# Designing a minibinder against YhbY

The target was the ribosome assembly RNA-binding protein YhbY from a Marinimicrobia bacterium.

Target sequence: MNNLSSSERKYLRSQAHHLEPVVLIGKNGIKDGTIESINKVLQTRGLIKIKFREFKDEKLNLSEKIAKITHSEIVGIIGHTLILFRQNPDSEKQQIHFPAKK

Starting binder: SPEEDDDLNLDAYADFTDEVLDGLIAYNRSEEPDDPEERAELNAIIRRFEKIKRRKAAARAAKQ

All structures, and every gain, loss or lack of change described here, were computed rather than measured.

## Helix 1 and the surrounding contacts

The first variant made E19Q and S30D in the starting design, the initial reference. Binder E19 had formed a salt bridge with target K40, and S30 had hydrogen-bonded to target K31. The modelled interface deteriorated sharply. No reliable pose emerged, so contacts could not explain the loss. These edits were dropped, as were all that did not produce a new reference.

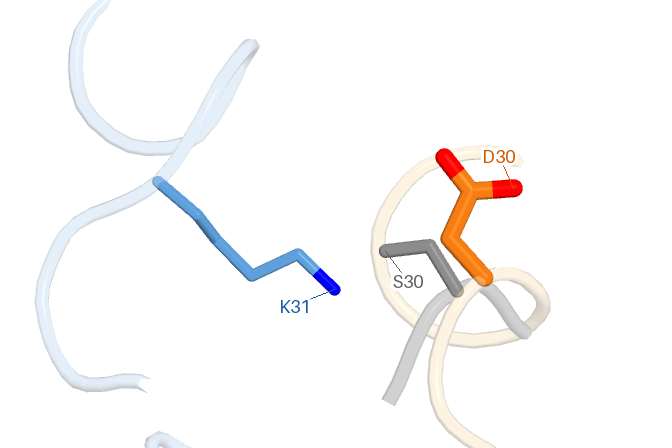
S30D near target K31, overlaid on the earlier pose, with the old side chain gray, the new one orange and target residues blue. Each close-up shows one of several predicted models, with close polar atoms joined by dashes; the text counts only contacts that most of the models share.

Next came N28W, S30Y, I45K and F49V. Binder N28 had hydrogen-bonded to the backbone of target V22 and L24, while S30, I45 and F49 met target K31, L24 and V22, respectively. The set was predicted to be strongly deleterious, and the binder could not be placed with confidence. Losing the asparagine's backbone bonds or bringing a charge beside a leucine could each have contributed.

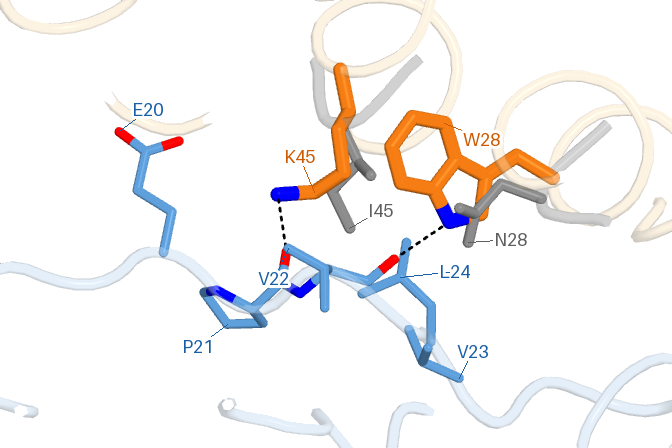
I45K and N28W beside target residues E20 through L24.

F16L, N28I, E38Q and E41L were then combined. Besides N28's backbone bonds, these involved binder F16, which lay against target V41, T44 and R45, and two glutamates on target L24, with E38 also reaching target R53 and E41 pairing with target K51. This was a far poorer predicted binder. Its position was uncertain, and no single edit could be blamed.

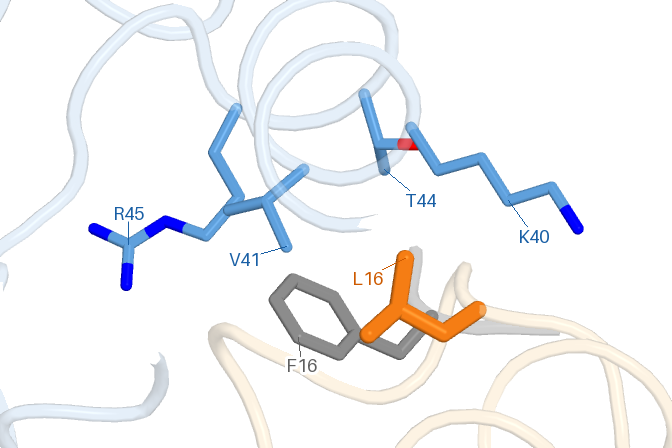
F16L with target K40, V41, T44 and R45.

E19D and G23T changed neighboring turns of helix 1, where E19 paired with target K40 and G23 only grazed target S37. The modelled interface improved greatly, and this variant became the reference. D19 kept the salt bridge, T23 rested against target S37 and K40 and hydrogen-bonded to the lysine, and binder E31 gained contact with target I25. Threonine plausibly filled space that glycine had left empty, although neither edit was tested alone.

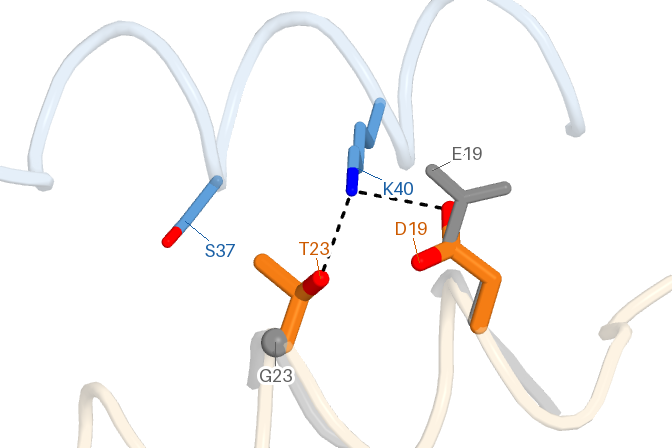
G23T and E19D facing target S37 and K40.

## Along target residues E20 to L24

L24S and R48P replaced a binder leucine lying on target V22 and V41 and an arginine touching target E20. The pair was predicted to be deleterious. S24 barely reached target S37 and V41, and P48 made no lasting contact. Serine probably covered the two valines poorly, and proline may have disturbed helix 2.

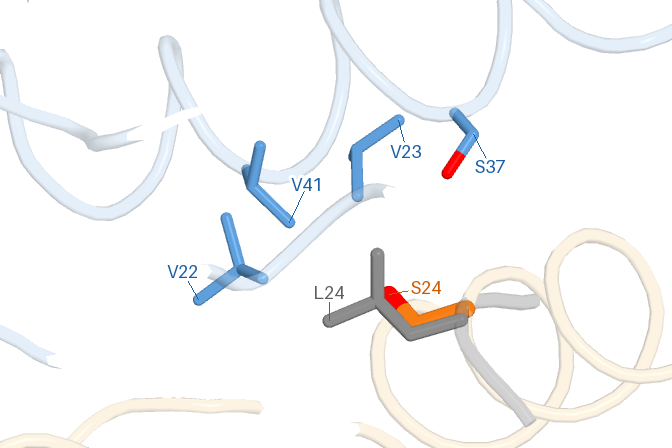
L24S among target V22, V23, S37 and V41.

In helix 2, I45L and F49W altered an isoleucine that skimmed target P21 through L24 and a phenylalanine on target V22. The result was a poorer predicted binder. L45 settled on target L24 and W49 stayed on V22, but binder F16, T23 and Y27 lost interactions with target T44, K40 and K31, respectively. Since other contacts appeared, the new shapes may have shifted the whole binder.

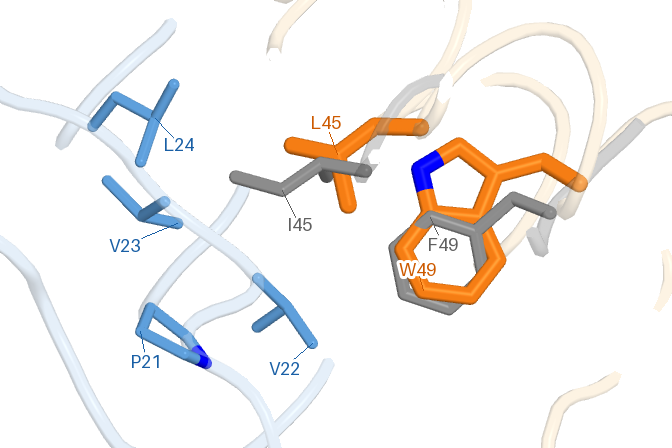
I45L and F49W alongside target P21 through L24.

## The loops and the target's basic residues

D19R and E31Q removed acids paired with target K40 and K31, respectively. Binder E31 had also touched target L24 and I25 and hydrogen-bonded to the G26 backbone. The prediction was strongly unfavorable, with no dependable pose. Making the binder more positive opposite these lysines may have replaced attraction with repulsion.

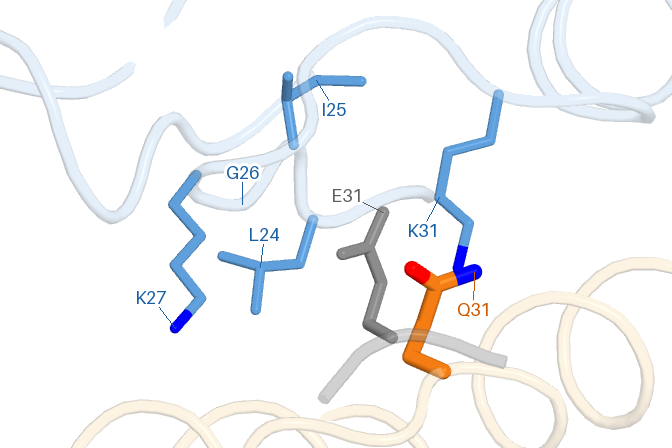
E31Q near target L24, I25, G26, K27 and K31.

Another variant paired F16Y, at the ring contacting target V41, T44 and R45, with R48H, opposite target E20. The modelled interface deteriorated. H48 still touched E20, but Y16 retained only V41, and binder A12 lost its backbone hydrogen bond to target R45. The added hydroxyl may have forced the ring and its loop to move.

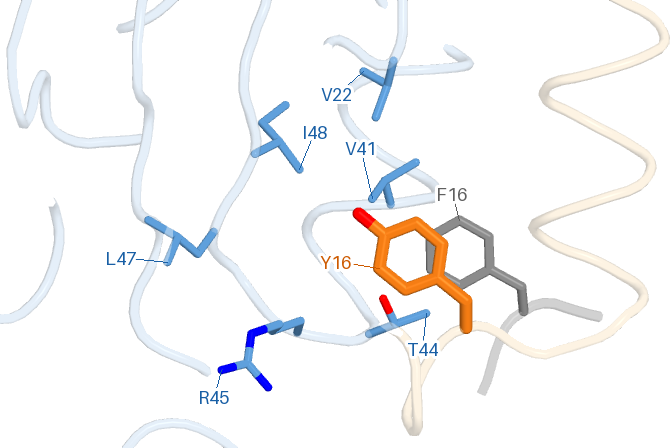
F16Y with nearby target residues, including V41, T44 and R45.

D34S, N43D, F49L and K51R followed. Binder D34 had paired with target K27 while lying close to the like charge of target E54, F49 touched target V22, and binder N43 and K51 had no stable partners. Predicted to be beneficial, all four edits entered the reference. S34 hydrogen-bonded to target R53, L49 kept the V22 contact, and binder Y27 gained a hydrogen bond to the backbone of target L24. Relief of repulsion from E54 was a plausible reason, though not an isolated one.

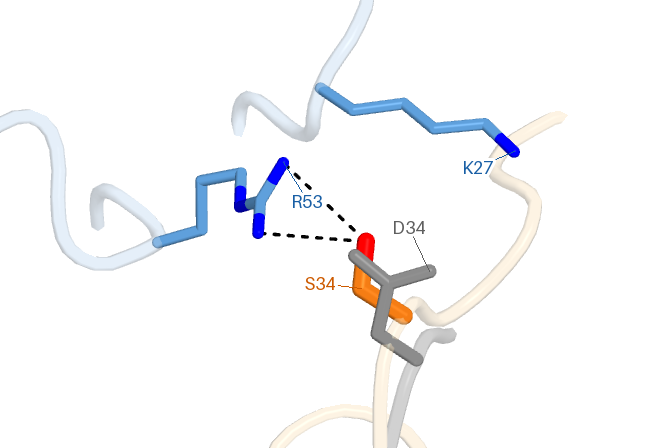
D34S with target K27 and R53.

D15G and I52V changed a loop aspartate hydrogen-bonded to target Q95 and a helix 2 residue with no persistent target contact. This gave a better predicted binder, and both edits were carried forward. G15 only brushed target T44, and V52 remained unengaged. Binder V20 and L24 gained contacts with target K40 and S37, respectively, while L49 loosened from target V22. A more flexible loop might have let helix 1 settle, but the local contacts did not explain the gain.

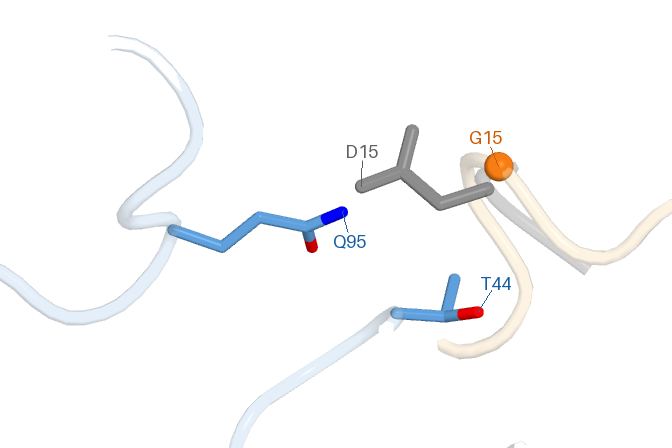
D15G near target T44 and Q95.

## The target helix and the patch around L24

A12W, F16T, Y27F and E31I came together. Binder A12 and F16 had met the patch around target R45. Y27 had lain against target V23, K31, G33 and T34, hydrogen-bonding to T34 and the L24 backbone, and E31 had engaged target G26 and K31. The modelled interface deteriorated severely. W12 reached target L19, R45, L47 and I96, and T16 hydrogen-bonded to target T44, but F27 and I31 lost their predecessors' polar bonds. The new packing apparently could not compensate.

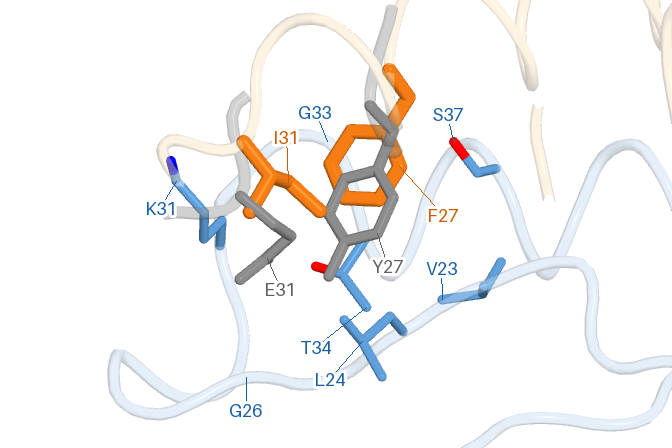
Y27F and E31I with target residues including L24, G26, K31 and T34.

F16Y returned, now with T23N. Binder F16 still lay on target V41, T44 and R45, while T23 touched target E36, S37 and K40 and hydrogen-bonded to the last. The combination was predicted to be deleterious. N23 hydrogen-bonded to S37 instead and still touched K40. Y16 again kept only V41, and binder A12 again lost its bond to R45, a repetition suggesting that tyrosine suited this site poorly.

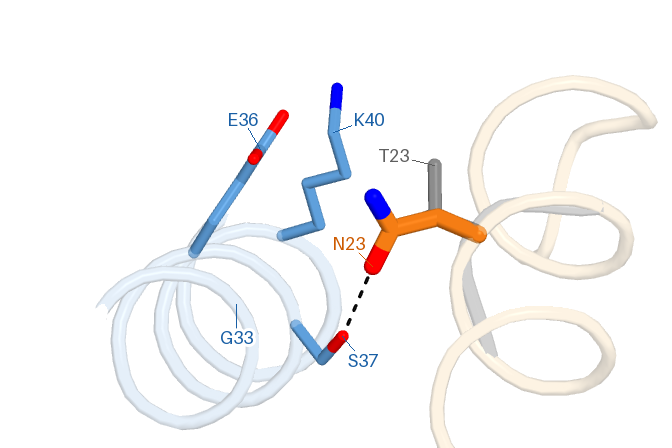
T23N facing target G33, E36, S37 and K40.

E38D and L49A shortened two helix 2 side chains, the first resting on target L24 and R53, the second just reaching target V22. Predicted binding fell steeply. D38 formed a salt bridge with R53 but left L24 and sat near target E54, and A49 had no steady partner. Binder N28 also lost its bond to the target L24 backbone. Reduced cover of the strand and repulsion between acids may both have mattered.

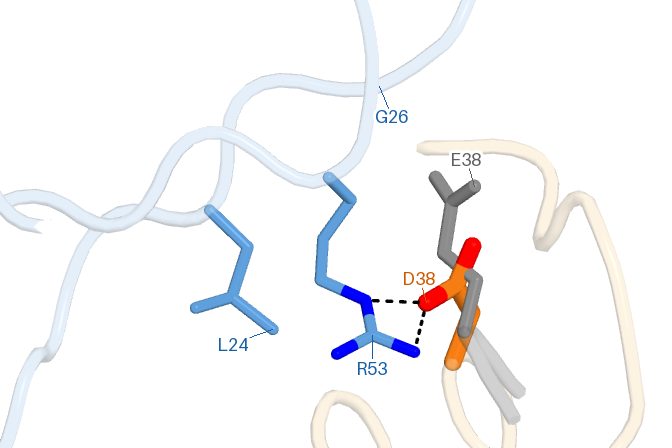
E38D with target L24, G26 and R53.

T23I and L42Y replaced the threonine on target E36, S37 and K40 and a leucine on target L24. The variant was a poorer predicted binder than the reference. Y42 kept its packing and added a hydrogen bond to that residue's backbone, but I23 retained only K40. Binder F16, L24 and Y27 each lost a contact, suggesting that the extra bulk changed how the binder sat.

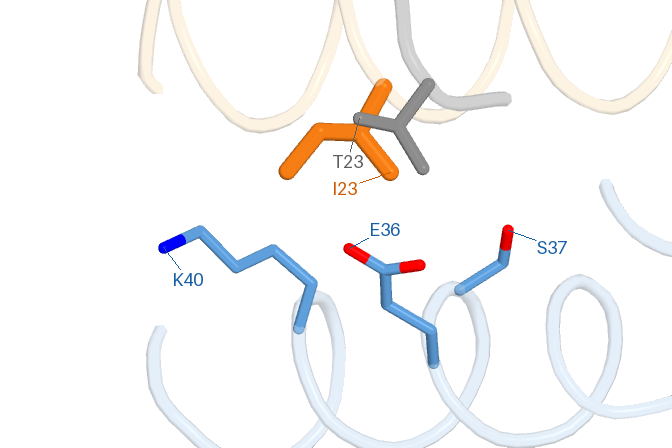
T23I opposite target E36, S37 and K40.

F16S, L24I, S34E and L42I were tried next. Binder F16 and L24 had shared target V41 among their partners, S34 lightly touched target K27, and L42 lay on target L24. The edits were predicted to be highly deleterious, leaving no trustworthy pose. Loss of the aromatic ring, β-branching in the helices and an acid returning near target E54 were all possible causes.

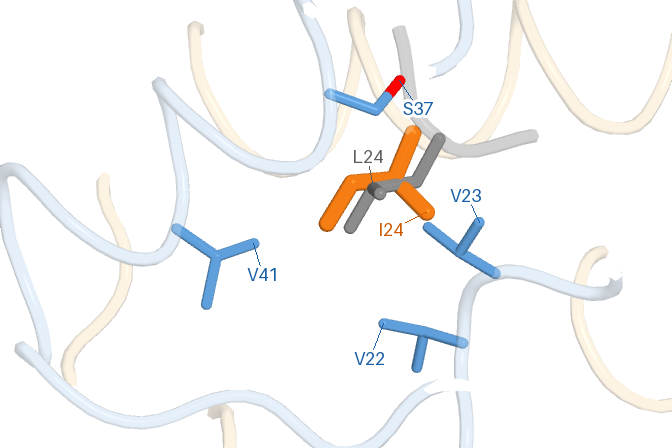
Binder edit L24I among target V22, V23, S37 and V41.

## The polar edges

E32V was combined with E38D. Binder E32 had formed a salt bridge with target K27, and E38 had lain across target L24 and R53. The modelled interface deteriorated. V32 made only glancing contact with target K27 and N28, and D38 again paired with R53 while leaving L24. The lost K27 pairing and aspartate's shorter reach probably outweighed the new bridge.

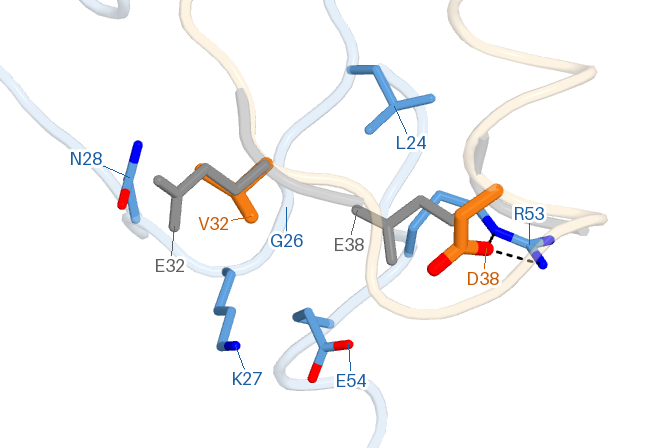
E38D and E32V with target residues including L24, K27, R53 and E54.

A14V, E31P, E38Q and L49G spanned both loops and helix 2. Binder A14 had hydrogen-bonded through its backbone to target Q95, E31 had engaged target G26 and K31, E38 had covered target L24 and R53, and L49 had grazed target V22. A much poorer predicted binder resulted. Q38 hydrogen-bonded to R53 but left L24, P31 made only faint contacts, and V14 and G49 made no stable ones. Lost polar bonds or a helix weakened by glycine could have been responsible.

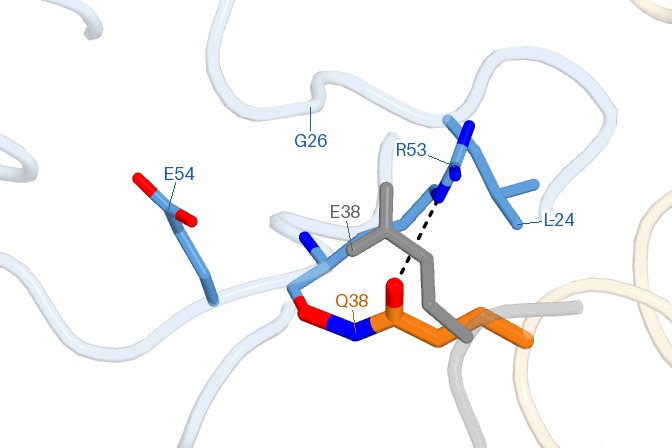
E38Q near target L24, G26, R53 and E54.

A14E and D19T altered the alanine bonded to target Q95 and the aspartate paired with target K40. The change was predicted to be roughly neutral, so the reference stayed. Both new residues barely met those partners, binder T23 lost its hydrogen bond to K40, and binder R48 lost its salt bridge with target E20. These polar links may have contributed little, perhaps because water competes for such groups.

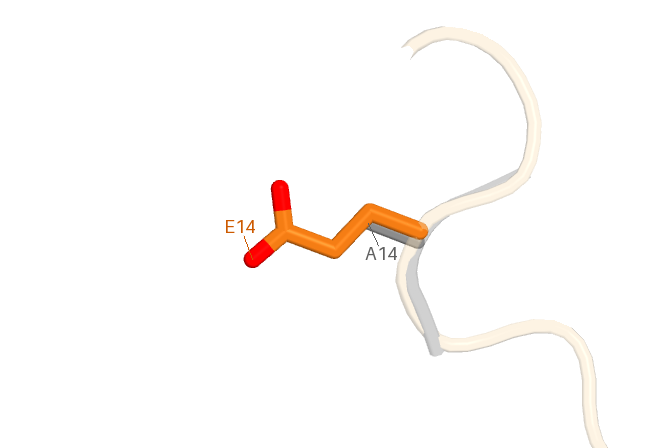
A14E, with no target residue close enough to be drawn.

## The interface as a whole

The best design carried D15G, E19D, G23T, D34S, N43D, F49L, K51R and I52V. It was a far better predicted binder than the start, with a confidently modelled interface.

Final binder: SPEEDDDLNLDAYAGFTDDVLDTLIAYNRSEEPSDPEERAELDAIIRRLERVKRRKAAARAAKQ

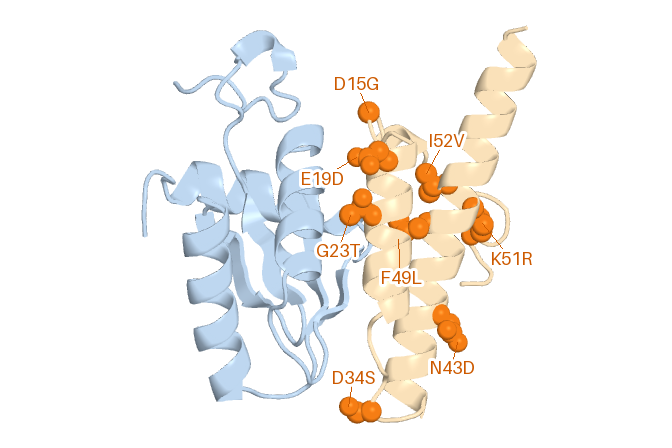
The final complex, with the target pale blue, the binder pale orange and side chains that differ from the start as orange spheres.

Because edits always came in groups, preferences at single positions remained inferences. Against the target helix, the predictions favored phenylalanine at binder position 16, a compact threonine at 23 and leucine at 24. Along target V22 to G26, they favored side chains that hydrogen-bond to backbone: binder Y27, N28 and E31. Target L24 was best covered by aliphatic binder L42 and I45 and the full length of E38.

At the edges, the predictions favored binder acids at 31 and 32 facing target K31 and K27, a small neutral residue at 34 and glycine at 15. The salt bridge from binder position 19 appeared dispensable, and leucine sufficed at 49. They disfavored variants that put arginine opposite target K40, replaced binder F16 or L24, shortened E38, or gave up the hydrogen bonds to the target's backbone, even in exchange for more hydrophobic contact.